The target is the plasmid pRiA4b Orf3-like domain-containing protein from Bacillaceae.

Target sequence: MNKQKLLKDFLLNIRSLDSFKNLSPSDQEEVDQELRKIESMLPELAGEPEKKIPKRTGKASRKTYTYQLKVSLKGARPPIWRRILVPANIKFHKLHEIIQAAMGWENYHLYSFEIDDTLIEVPESGEFGFFLPSFRDKEDSKKERLDNWVDGEKFKFIYTYDFGDNWEHTILVEKIEESPEKLEHPVCLTGKRACPPEDCGGIYMYRSLVTGDEQLHGEYEEELLEFYDDFDPEEFDLEKVNTRLKTIRF

Starting sequence of the 68-residue minibinder: MSKKEKVKSLIRQSFELVDSLDRLGISFEDPGVKAFAEALSGDEEELEKAFFKLRQFLKERSRERKRR

In silico complex, binder last:
């Protein structure tokens, strides 16, 4: 059993589901075209090519720069996002802590940043981390500086939190401003909507819970529904976010 | 969610979960993964239950790794 076989078996099963069979012929064709496109990519997912992404070199400067970042939770409708200010020269691990605080996550899980085909994350233990990794390039988020990877304004990269729930965020570098005085702490300028509850099952589960579109099943769904009685998806408290951010030091 | 969007969501969730197994270095021969693989040939209810169980499995393994 391998990754490619598992995906192939699933893609074959999609066409046998009642949800697929009950689609209109035109919608079936659209989905089937997407499936064929994915199936053509399966050999690449099993491949071993080592592709070296040139490490970006930041220009050494006496000047201090501040990044304005928009952090958006992928798949959220309506959008869930934060606009924050951070020093350009922080490490990615510090950016992780800032995003946790700005979004409202509890930092219970692993995370990873992705730029092109490179993952920037906390390394596995050396002695017990000799499992065969994915063949993607990896860098240490505690050593890599943000400004060595950002290629200017409008640059986008990915932050994933929790490899079970897969909370994927798009990070957009909106502005790069010279600042003669460095920030003492991160700042949230504005945002929209509440962070999903920690461990609620990912964006697809969350959307079902807040819209009520689908029946939830299983022994834990009752506890989730009870929690949601007191949860307001539209709540965003800028002062609370900034109070939490003020505890973060570079 | 439309019926078309639901089918597309099932496809995307499968990719996310398989990718998480790979990133955590979990063997695809693990009994928990084999049980999930068998559920992939089931109906929608079986598939959704399997997604939920696999997410819990991945979260437990992620927490163990984070503690190290």
């Amino acid at each position: 059993m391998n990754k490619q076989k598992l995906l192939k078996d699933f893609l074959l099963n999609i066409r046998s589901l009642d949800s697929f069979k009950n689609l209109s012929p035109s919608d079936q064709e659209e989905v089937d075209q997407e499936l064929r496109k994915i199936e053509s990519m399966l050999p690449e997912l099993a491949g071993e090519p080592e592709k070296k992404i040139p490490k970006r070199t930041g220009k050494a400067s006496r000047k201090t720069y501040t990044y304005q970042l928009k952090v958006s939770l992928k798949g959220a409708r309506p959008p869930i996002w934060r606009r924050i200010l951070v020093p350009a020269n922080i490490k990615f691990h510090k950016l992780h802590e800032i995003i946790q605080a700005a979004m409202g996550w509890e930092n219970y899980h692993l995370y990873s940043f992705e730029i092109d085909d490179t993952l920037i994350e906390v390394p596995e233990s050396g002695e017990f981390g000799f499992f065969l990794p994915s063949f993607r390039d990896k860098e240490d988020s505690k050593k890599e500086r943000l400004d060595n990877w950002v290629d200017g304004e409008k640059f986008k990269f990915i932050y994933t939190y929790d490899f079970g729930d897969n909370w994927e965020h798009t990070i957009l570098v909106e502005k790069i401003e010279e600042s003669p005085e460095k920030l003492e702490h991160p700042v949230c300028l504005t945002g929209k909507r509440a962070c999903p509850p920690e461990d609620c099952g990912g964006i697809y589960m969350y959307r079902s819970l807040v819209t009520g579109d689908e029946q939830l099943h299983g022994e834990y769904e009752e506890e989730l529904l009870e929690f949601y009685d007191d949860f307001d998806p539209e709540e965003f408290d800028l002062e609370k976010v900034n109070t939490r951010l003020k505890t973060i030091r570079f | 969610m439309s019926k078309k969007e639901k089918v597309k969501s099932l496809i995307r969730q499968s990719f996310e979960l398989v990718d998480s197994l790979d990133r955590l270095g979990i063997s695809f021969e693990d009994p928990g993964v084999k049980a999930f693989a068998e559920a992939l040939s089931g109906d929608e209810e079986e598939l959704e239950k399997a997604f939920f169980k696999l997410r819990q499995f991945l979260k437990e393994r992620s927490r163990e790794r984070k503690r190290r």

The structures and effects described here are all predictions from a model, and none has been checked by experiment.

The first mutant of the binder combines E44Y and R63F, and the predicted effect is negative. In the parent sequence, Glu44 hydrogen-bonds to the target's Ser19, while Arg63, also in helix 3, lies against target His109 and forms a salt bridge with Asp199. With both replaced by aromatic residues, the binder can no longer be placed reliably. Lost polar pairing and added bulk are both plausible causes, and neither mutation can be singled out. The parent sequence is retained.

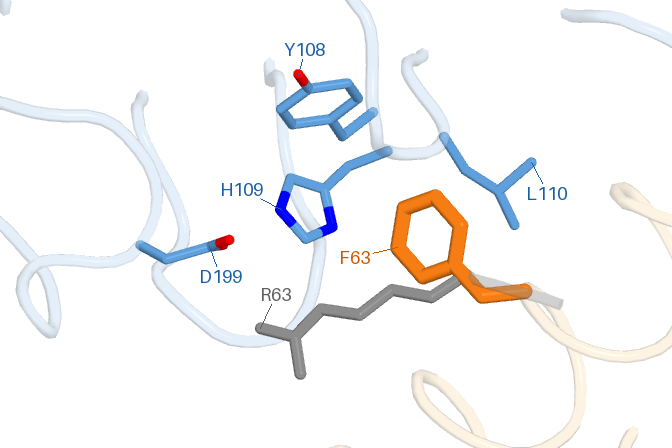
R63F beside target Tyr108, His109, Leu110 and Asp199, with the old side chain in gray, the new one in orange and target residues in blue. Dashes in these pictures mark polar contacts in a single prediction; the discussion ignores those that don't recur across predictions.

K8R, in helix 1, has a positive predicted effect. The binder's Lys8 forms salt bridges with Glu30 and Glu34, a turn apart on a target helix, and Arg8 keeps the same partners. Its broad guanidinium group may span these carboxylates more comfortably than the amine of lysine, although the contacts alone do not establish this. Elsewhere, binder Phe52 gains contact with target Met205, while binder Leu58 loses its packing against target Gly164, among other small changes. This mutant becomes the parent sequence.

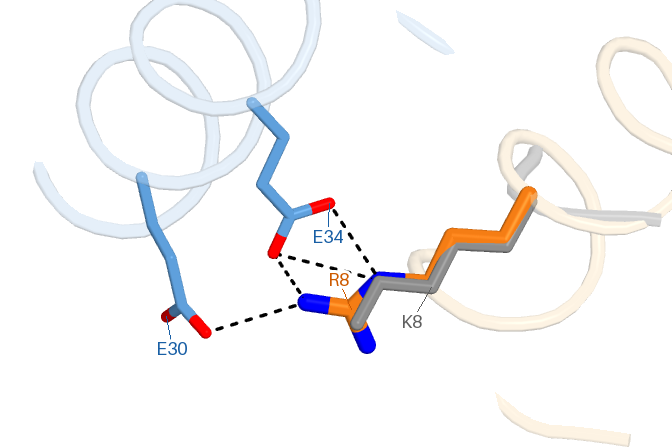
K8R with the target's Glu30 and Glu34.

For G42L, in the loop between helices 2 and 3, the predicted effect is negative. The backbone of binder Gly42 hydrogen-bonds to target Asn13, whereas Leu42 makes no persistent contact. Glycine can adopt backbone angles that are costly for other residues, so leucine may distort the turn while gaining no surface to pack against. Gly42 stays.

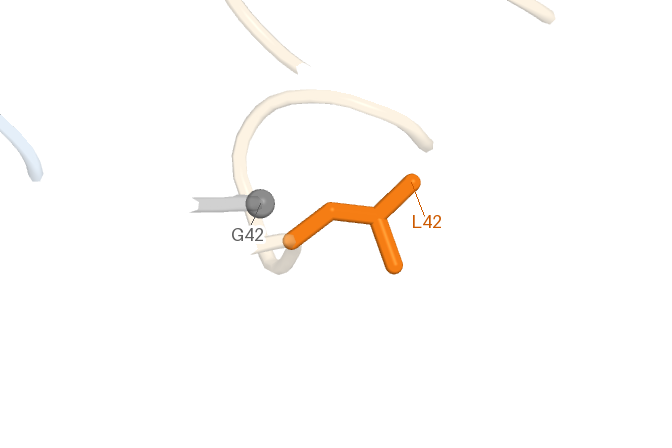
G42L, with no target residue near enough to be drawn.

R61W leaves the prediction essentially unchanged. Arg61, in helix 3 of the binder, rests against the target's Phe128, but the tryptophan finds no lasting partner. The arginine contact therefore appears dispensable, and an aromatic neighbor on the target does not guarantee that a new ring will stack. The mutation is not carried forward.

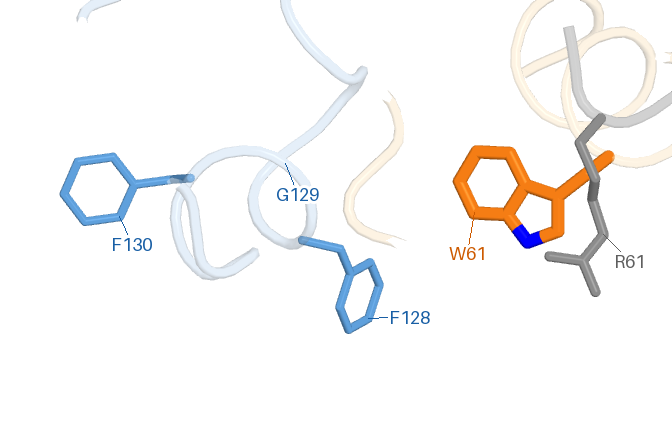
R61W near target Phe128, Gly129 and Phe130.

With D30H, the predicted effect is neutral. This binder position lies in the loop after helix 1, and neither aspartate nor histidine engages the target consistently, which probably explains the tolerance. The parent sequence keeps Asp30. The bond from binder Gly42 to target Asn13 also disappears here, suggesting that its loss does not by itself explain the result of G42L.

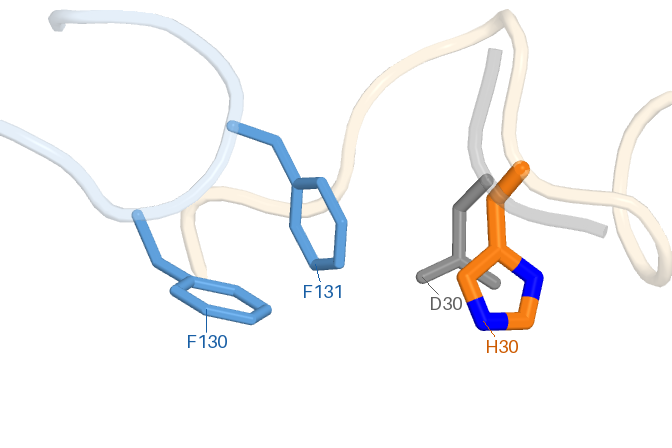
D30H shown with the target's Phe130 and Phe131.

Pairing R55K with K59E in helix 3 gives a negative predicted effect. The binder's Arg55 lies against target Gly164 and hydrogen-bonds to its backbone, while its Lys59 forms a salt bridge with target Asp165 and contacts His109 and Asp199. Neither replacement holds a contact, and the binder shifts on the target. Placing glutamate beside the target's aspartates is likely to be repulsive, but that cost cannot be separated from the loss of the arginine. Both mutations are discarded.

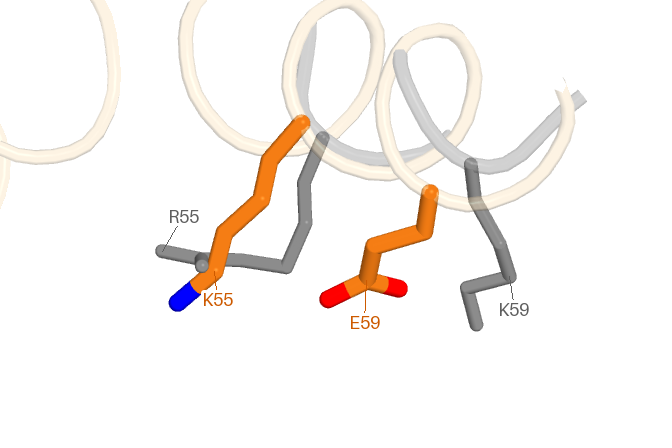
R55K and K59E, with the parent binder superimposed on the new pose and no target residue close enough to draw.

The mutant carrying R8K and L40F has a negative predicted effect. In helix 2 of the binder, Phe40 preserves the leucine's packing against target Leu6 and Phe10 and its backbone hydrogen bond to Asn13. The restored Lys8 pairs with target Glu30 but, in this model, no longer with Glu34. This agrees with the earlier preference for arginine, although the larger ring at position 40 may have a cost of its own. Arg8 and Leu40 remain.

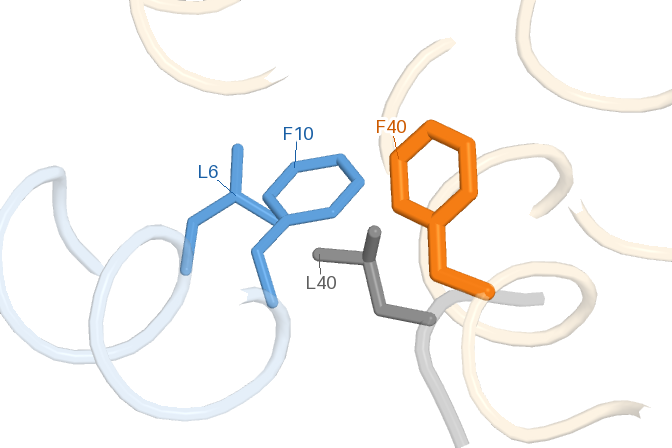
L40F against target Leu6 and Phe10.

When E44M and R68N are made together, the predicted effect is negative. Binder Glu44 hydrogen-bonds to both the backbone and the side chain of target Ser19, whereas methionine only grazes that residue and Leu17. Position 68, at the binder's C terminus, has no stable contact before or after. The lost hydrogen bonds are thus the likelier explanation, since a thioether is a much poorer acceptor than a carboxylate, though E44M is not tested alone. Neither mutation is kept.

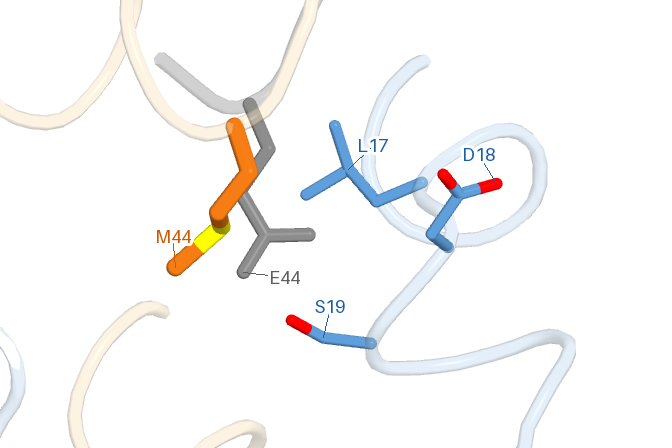
E44M alongside the target's Leu17, Asp18 and Ser19.

L10E and R12W, both in helix 1, together have a strongly negative predicted effect. The binder's Leu10 sits at the edge of a hydrophobic patch formed by target Phe10, Ile14 and Leu17, and its Arg12 lies against target Tyr204 and hydrogen-bonds to it. The mutant yields no dependable binding arrangement. A carboxylate would be costly to bury near that patch, and tryptophan might crowd the tyrosine, so either change could be responsible. The parent sequence stands.

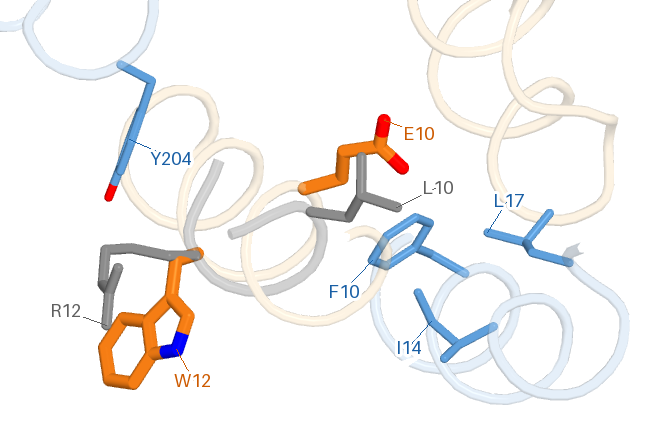
L10E and R12W superimposed on the parent's pose, with target Phe10, Ile14, Leu17 and Tyr204.

S62M makes no appreciable difference to the predicted outcome. Ser62, in the binder's helix 3, hydrogen-bonds to target His109 and the backbone of Phe163, and shares a backbone bond with Leu110. Methionine instead leans on target Tyr108, and the binder moves, bringing its Arg12 against target Phe163 and its Gln13 against target Gly164. The new packing may compensate for the lost polar network. The mutation is not adopted.

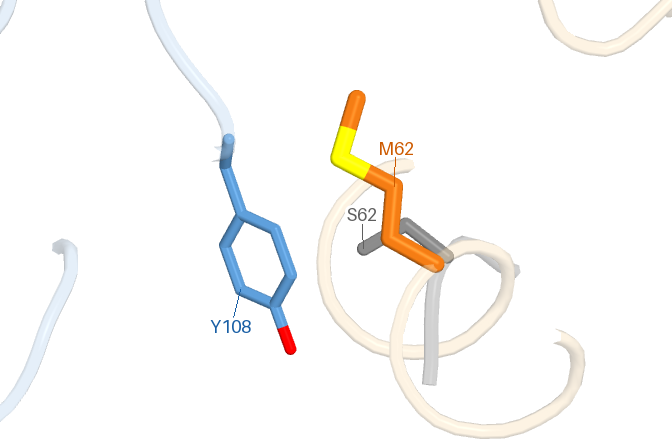
S62M and target Tyr108, with the parent binder superimposed on the new pose.

For E48I with S62D, both in helix 3, the predicted effect is positive. Binder Glu48 lies close to the target's Glu214, and isoleucine removes that like-charge approach without making a regular contact of its own. Binder Asp62 hydrogen-bonds to target His109 and the backbones of Leu110 and Phe163, and adds packing against His109 and Leu110, despite the nearby charge of target Asp162. Farther away, binder Glu5 gains a salt bridge with target Arg207. Relief of repulsion, a closer fit at position 62, or both could account for the gain. Both mutations enter the parent sequence.

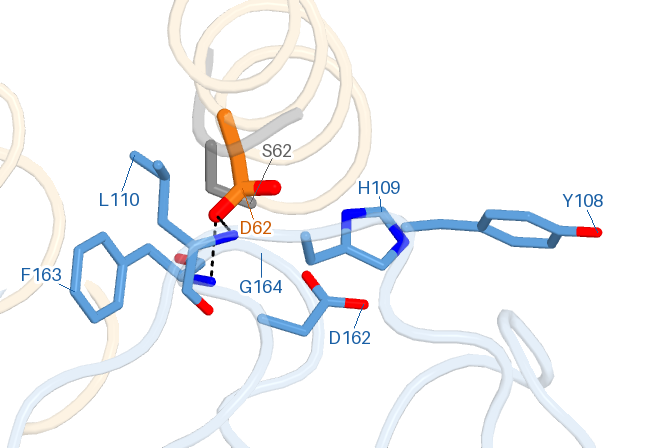
S62D among target Tyr108, His109, Leu110, Asp162, Phe163 and Gly164.

The predicted effect of V18Q is negligible. In helix 1 of the binder, Val18 nestles against the target's Lys3, Leu6 and Leu7, while glutamine retains only the Leu7 contact. Its methylene groups may supply enough nonpolar surface here, but the contacts do not clearly explain why the reduced packing is tolerated. Val18 is retained.

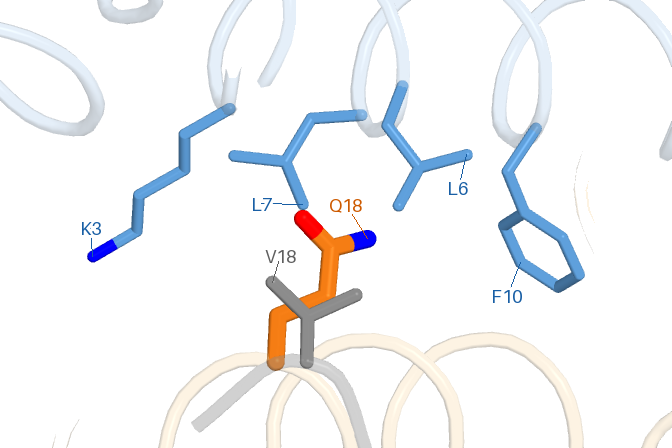
V18Q with the target's Lys3, Leu6, Leu7 and Phe10.

R12M is neutral in the prediction. The binder gives up the hydrogen bond and close packing between its Arg12 and target Tyr204, which methionine merely brushes. Those interactions appear to contribute little, so the result of L10E with R12W more probably reflects the new charge or the bulky ring than the absence of arginine. The parent sequence is unchanged.

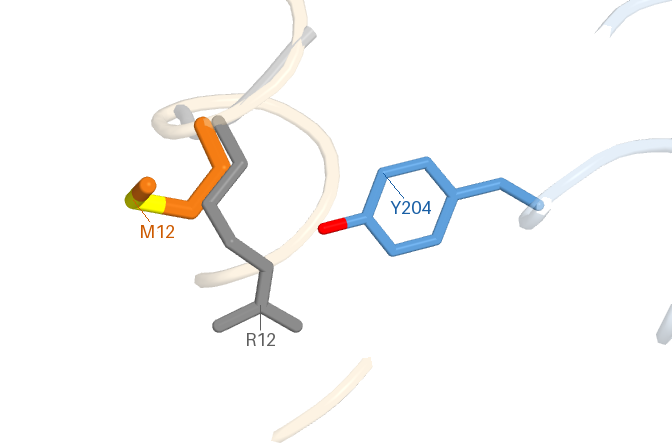
R12M next to target Tyr204.

Combining K6A and L58Y produces a large negative predicted effect. Both original binder residues make only glancing contact, Lys6 in helix 1 with target Ser19, and Leu58 in helix 3 with target Phe163 and Gly164. Even so, the model finds no trustworthy placement for the mutant. Tyrosine may be too large for the space beside that target loop, but the contacts do not settle the cause, and K6A cannot be excluded. Both are dropped.

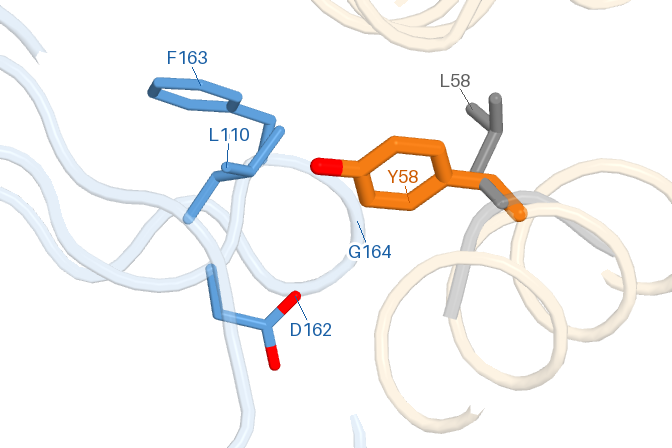
L58Y near target Leu110, Asp162, Phe163 and Gly164.

E16Y and D22E, made together in helix 1, have a positive predicted effect. Binder Glu16 touches target Asn166 but lies near the like charge of Glu168. Tyrosine keeps the Asn166 contact and both packs against Glu168 and hydrogen-bonds to it. Binder Asp22 scarcely reaches target Lys3 in the parent sequence, whereas glutamate, longer by a methylene group, lies against it and forms a salt bridge. Each change plausibly improves complementarity, though their shares are unknown. This mutant becomes the parent sequence.

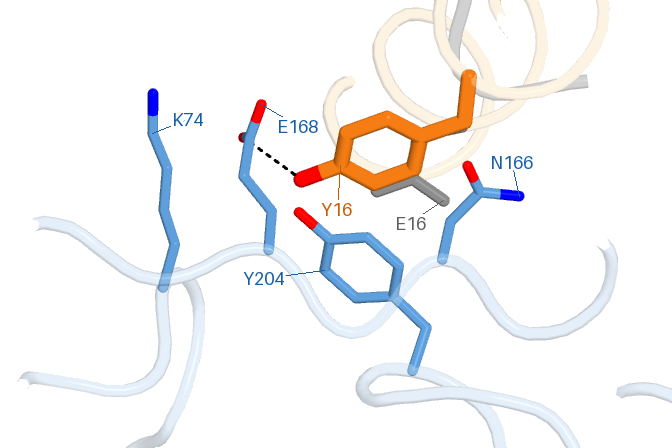
E16Y with the target's Lys74, Asn166, Glu168 and Tyr204.

With K66F, the prediction stays about level. Near the end of helix 3, the binder's Lys66 lies along the target loop from Asn107 to Leu110 and hydrogen-bonds to Asn107. Phenylalanine loses the hydrogen bond but covers the same residues, which suggests that surface contact matters more here than charge. The mutation is not taken up.

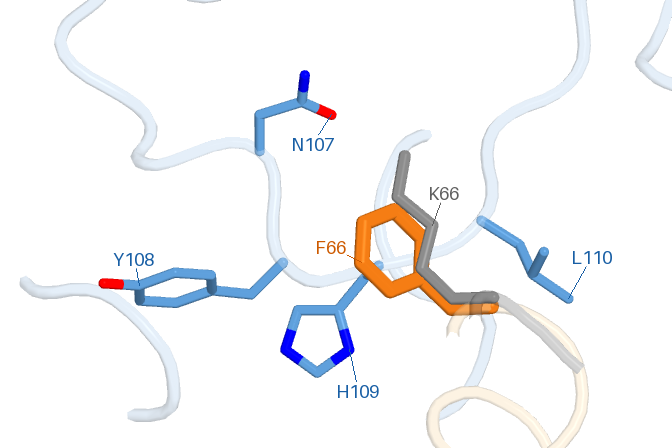
K66F along target Asn107, Tyr108, His109 and Leu110.

For K59F, the predicted effect is strongly negative. In the parent sequence, binder Lys59 rests against target Gly164 and forms salt bridges with Asp162, Asp165 and Asp199. With phenylalanine, no reliable complex emerges. A rigid, nonpolar ring would probably displace water from this acidic cluster without balancing its charge. A need for positive charge would also fit the earlier mutant containing K59E. Lys59 is kept.

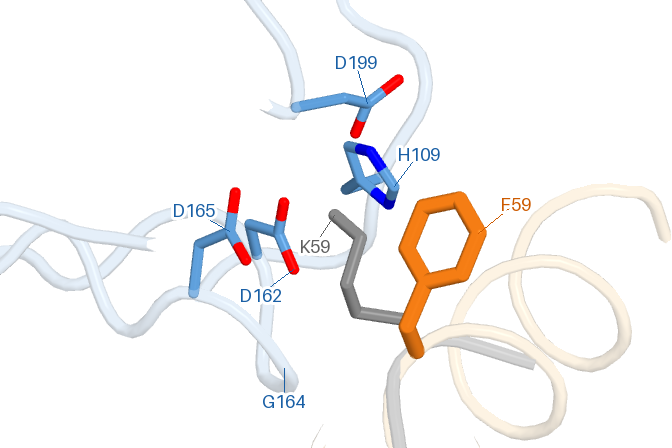
K59F superimposed on the parent's pose, with target His109, Asp162, Gly164, Asp165 and Asp199.

The best design overall carries K8R, E16Y, D22E, E48I and S62D. Its predicted improvement over the starting sequence is large, and its interface is modelled with confidence.

Final sequence: MSKKEKVRSLIRQSFYLVDSLERLGISFEDPGVKAFAEALSGDEEELIKAFFKLRQFLKERDRERKRR

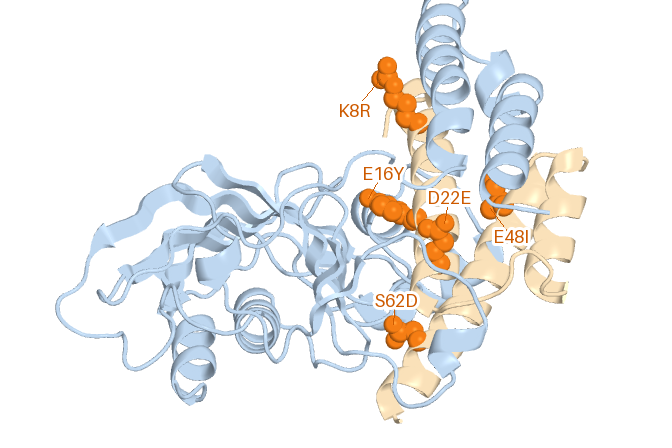
The whole final complex, with the target in pale blue, the binder in pale orange and the side chains that differ from the start as orange spheres.

The predictions favor a binder that meets this target's acidic sites with positive charge. The clearest cases are binder Lys59, facing target Asp162, Asp165 and Asp199, and binder Arg8, which is preferred to lysine opposite target Glu30 and Glu34. Paired mutations also support a neutral hydrogen-bond donor, tyrosine, at binder position 16 beside target Glu168, a glutamate at 22 to reach target Lys3, and an uncharged residue at 48 near target Glu214. With the same caution, they favor hydrogen-bond acceptors in binder Glu44, at target Ser19, and binder Asp62, at target His109.

Hydrophobic contact in the model comes from binder Ile11, Phe15, Phe28, Phe36, Leu40, Leu47 and Phe51, which cover the target's N-terminal helices, and from binder Leu24 on target Phe163, although most of these positions are not probed by mutation. Binder positions 12, 18, 30, 61 and 66 each tolerate a substitution without predicted gain. The predictions argue against removing the positive charge at binder position 59 or putting leucine in place of the loop residue Gly42. Less certainly, because the evidence comes from double mutants, they also discourage an acid at position 10, the loss of Glu44 or Arg55, and large aromatic side chains at 12, 58 and 63.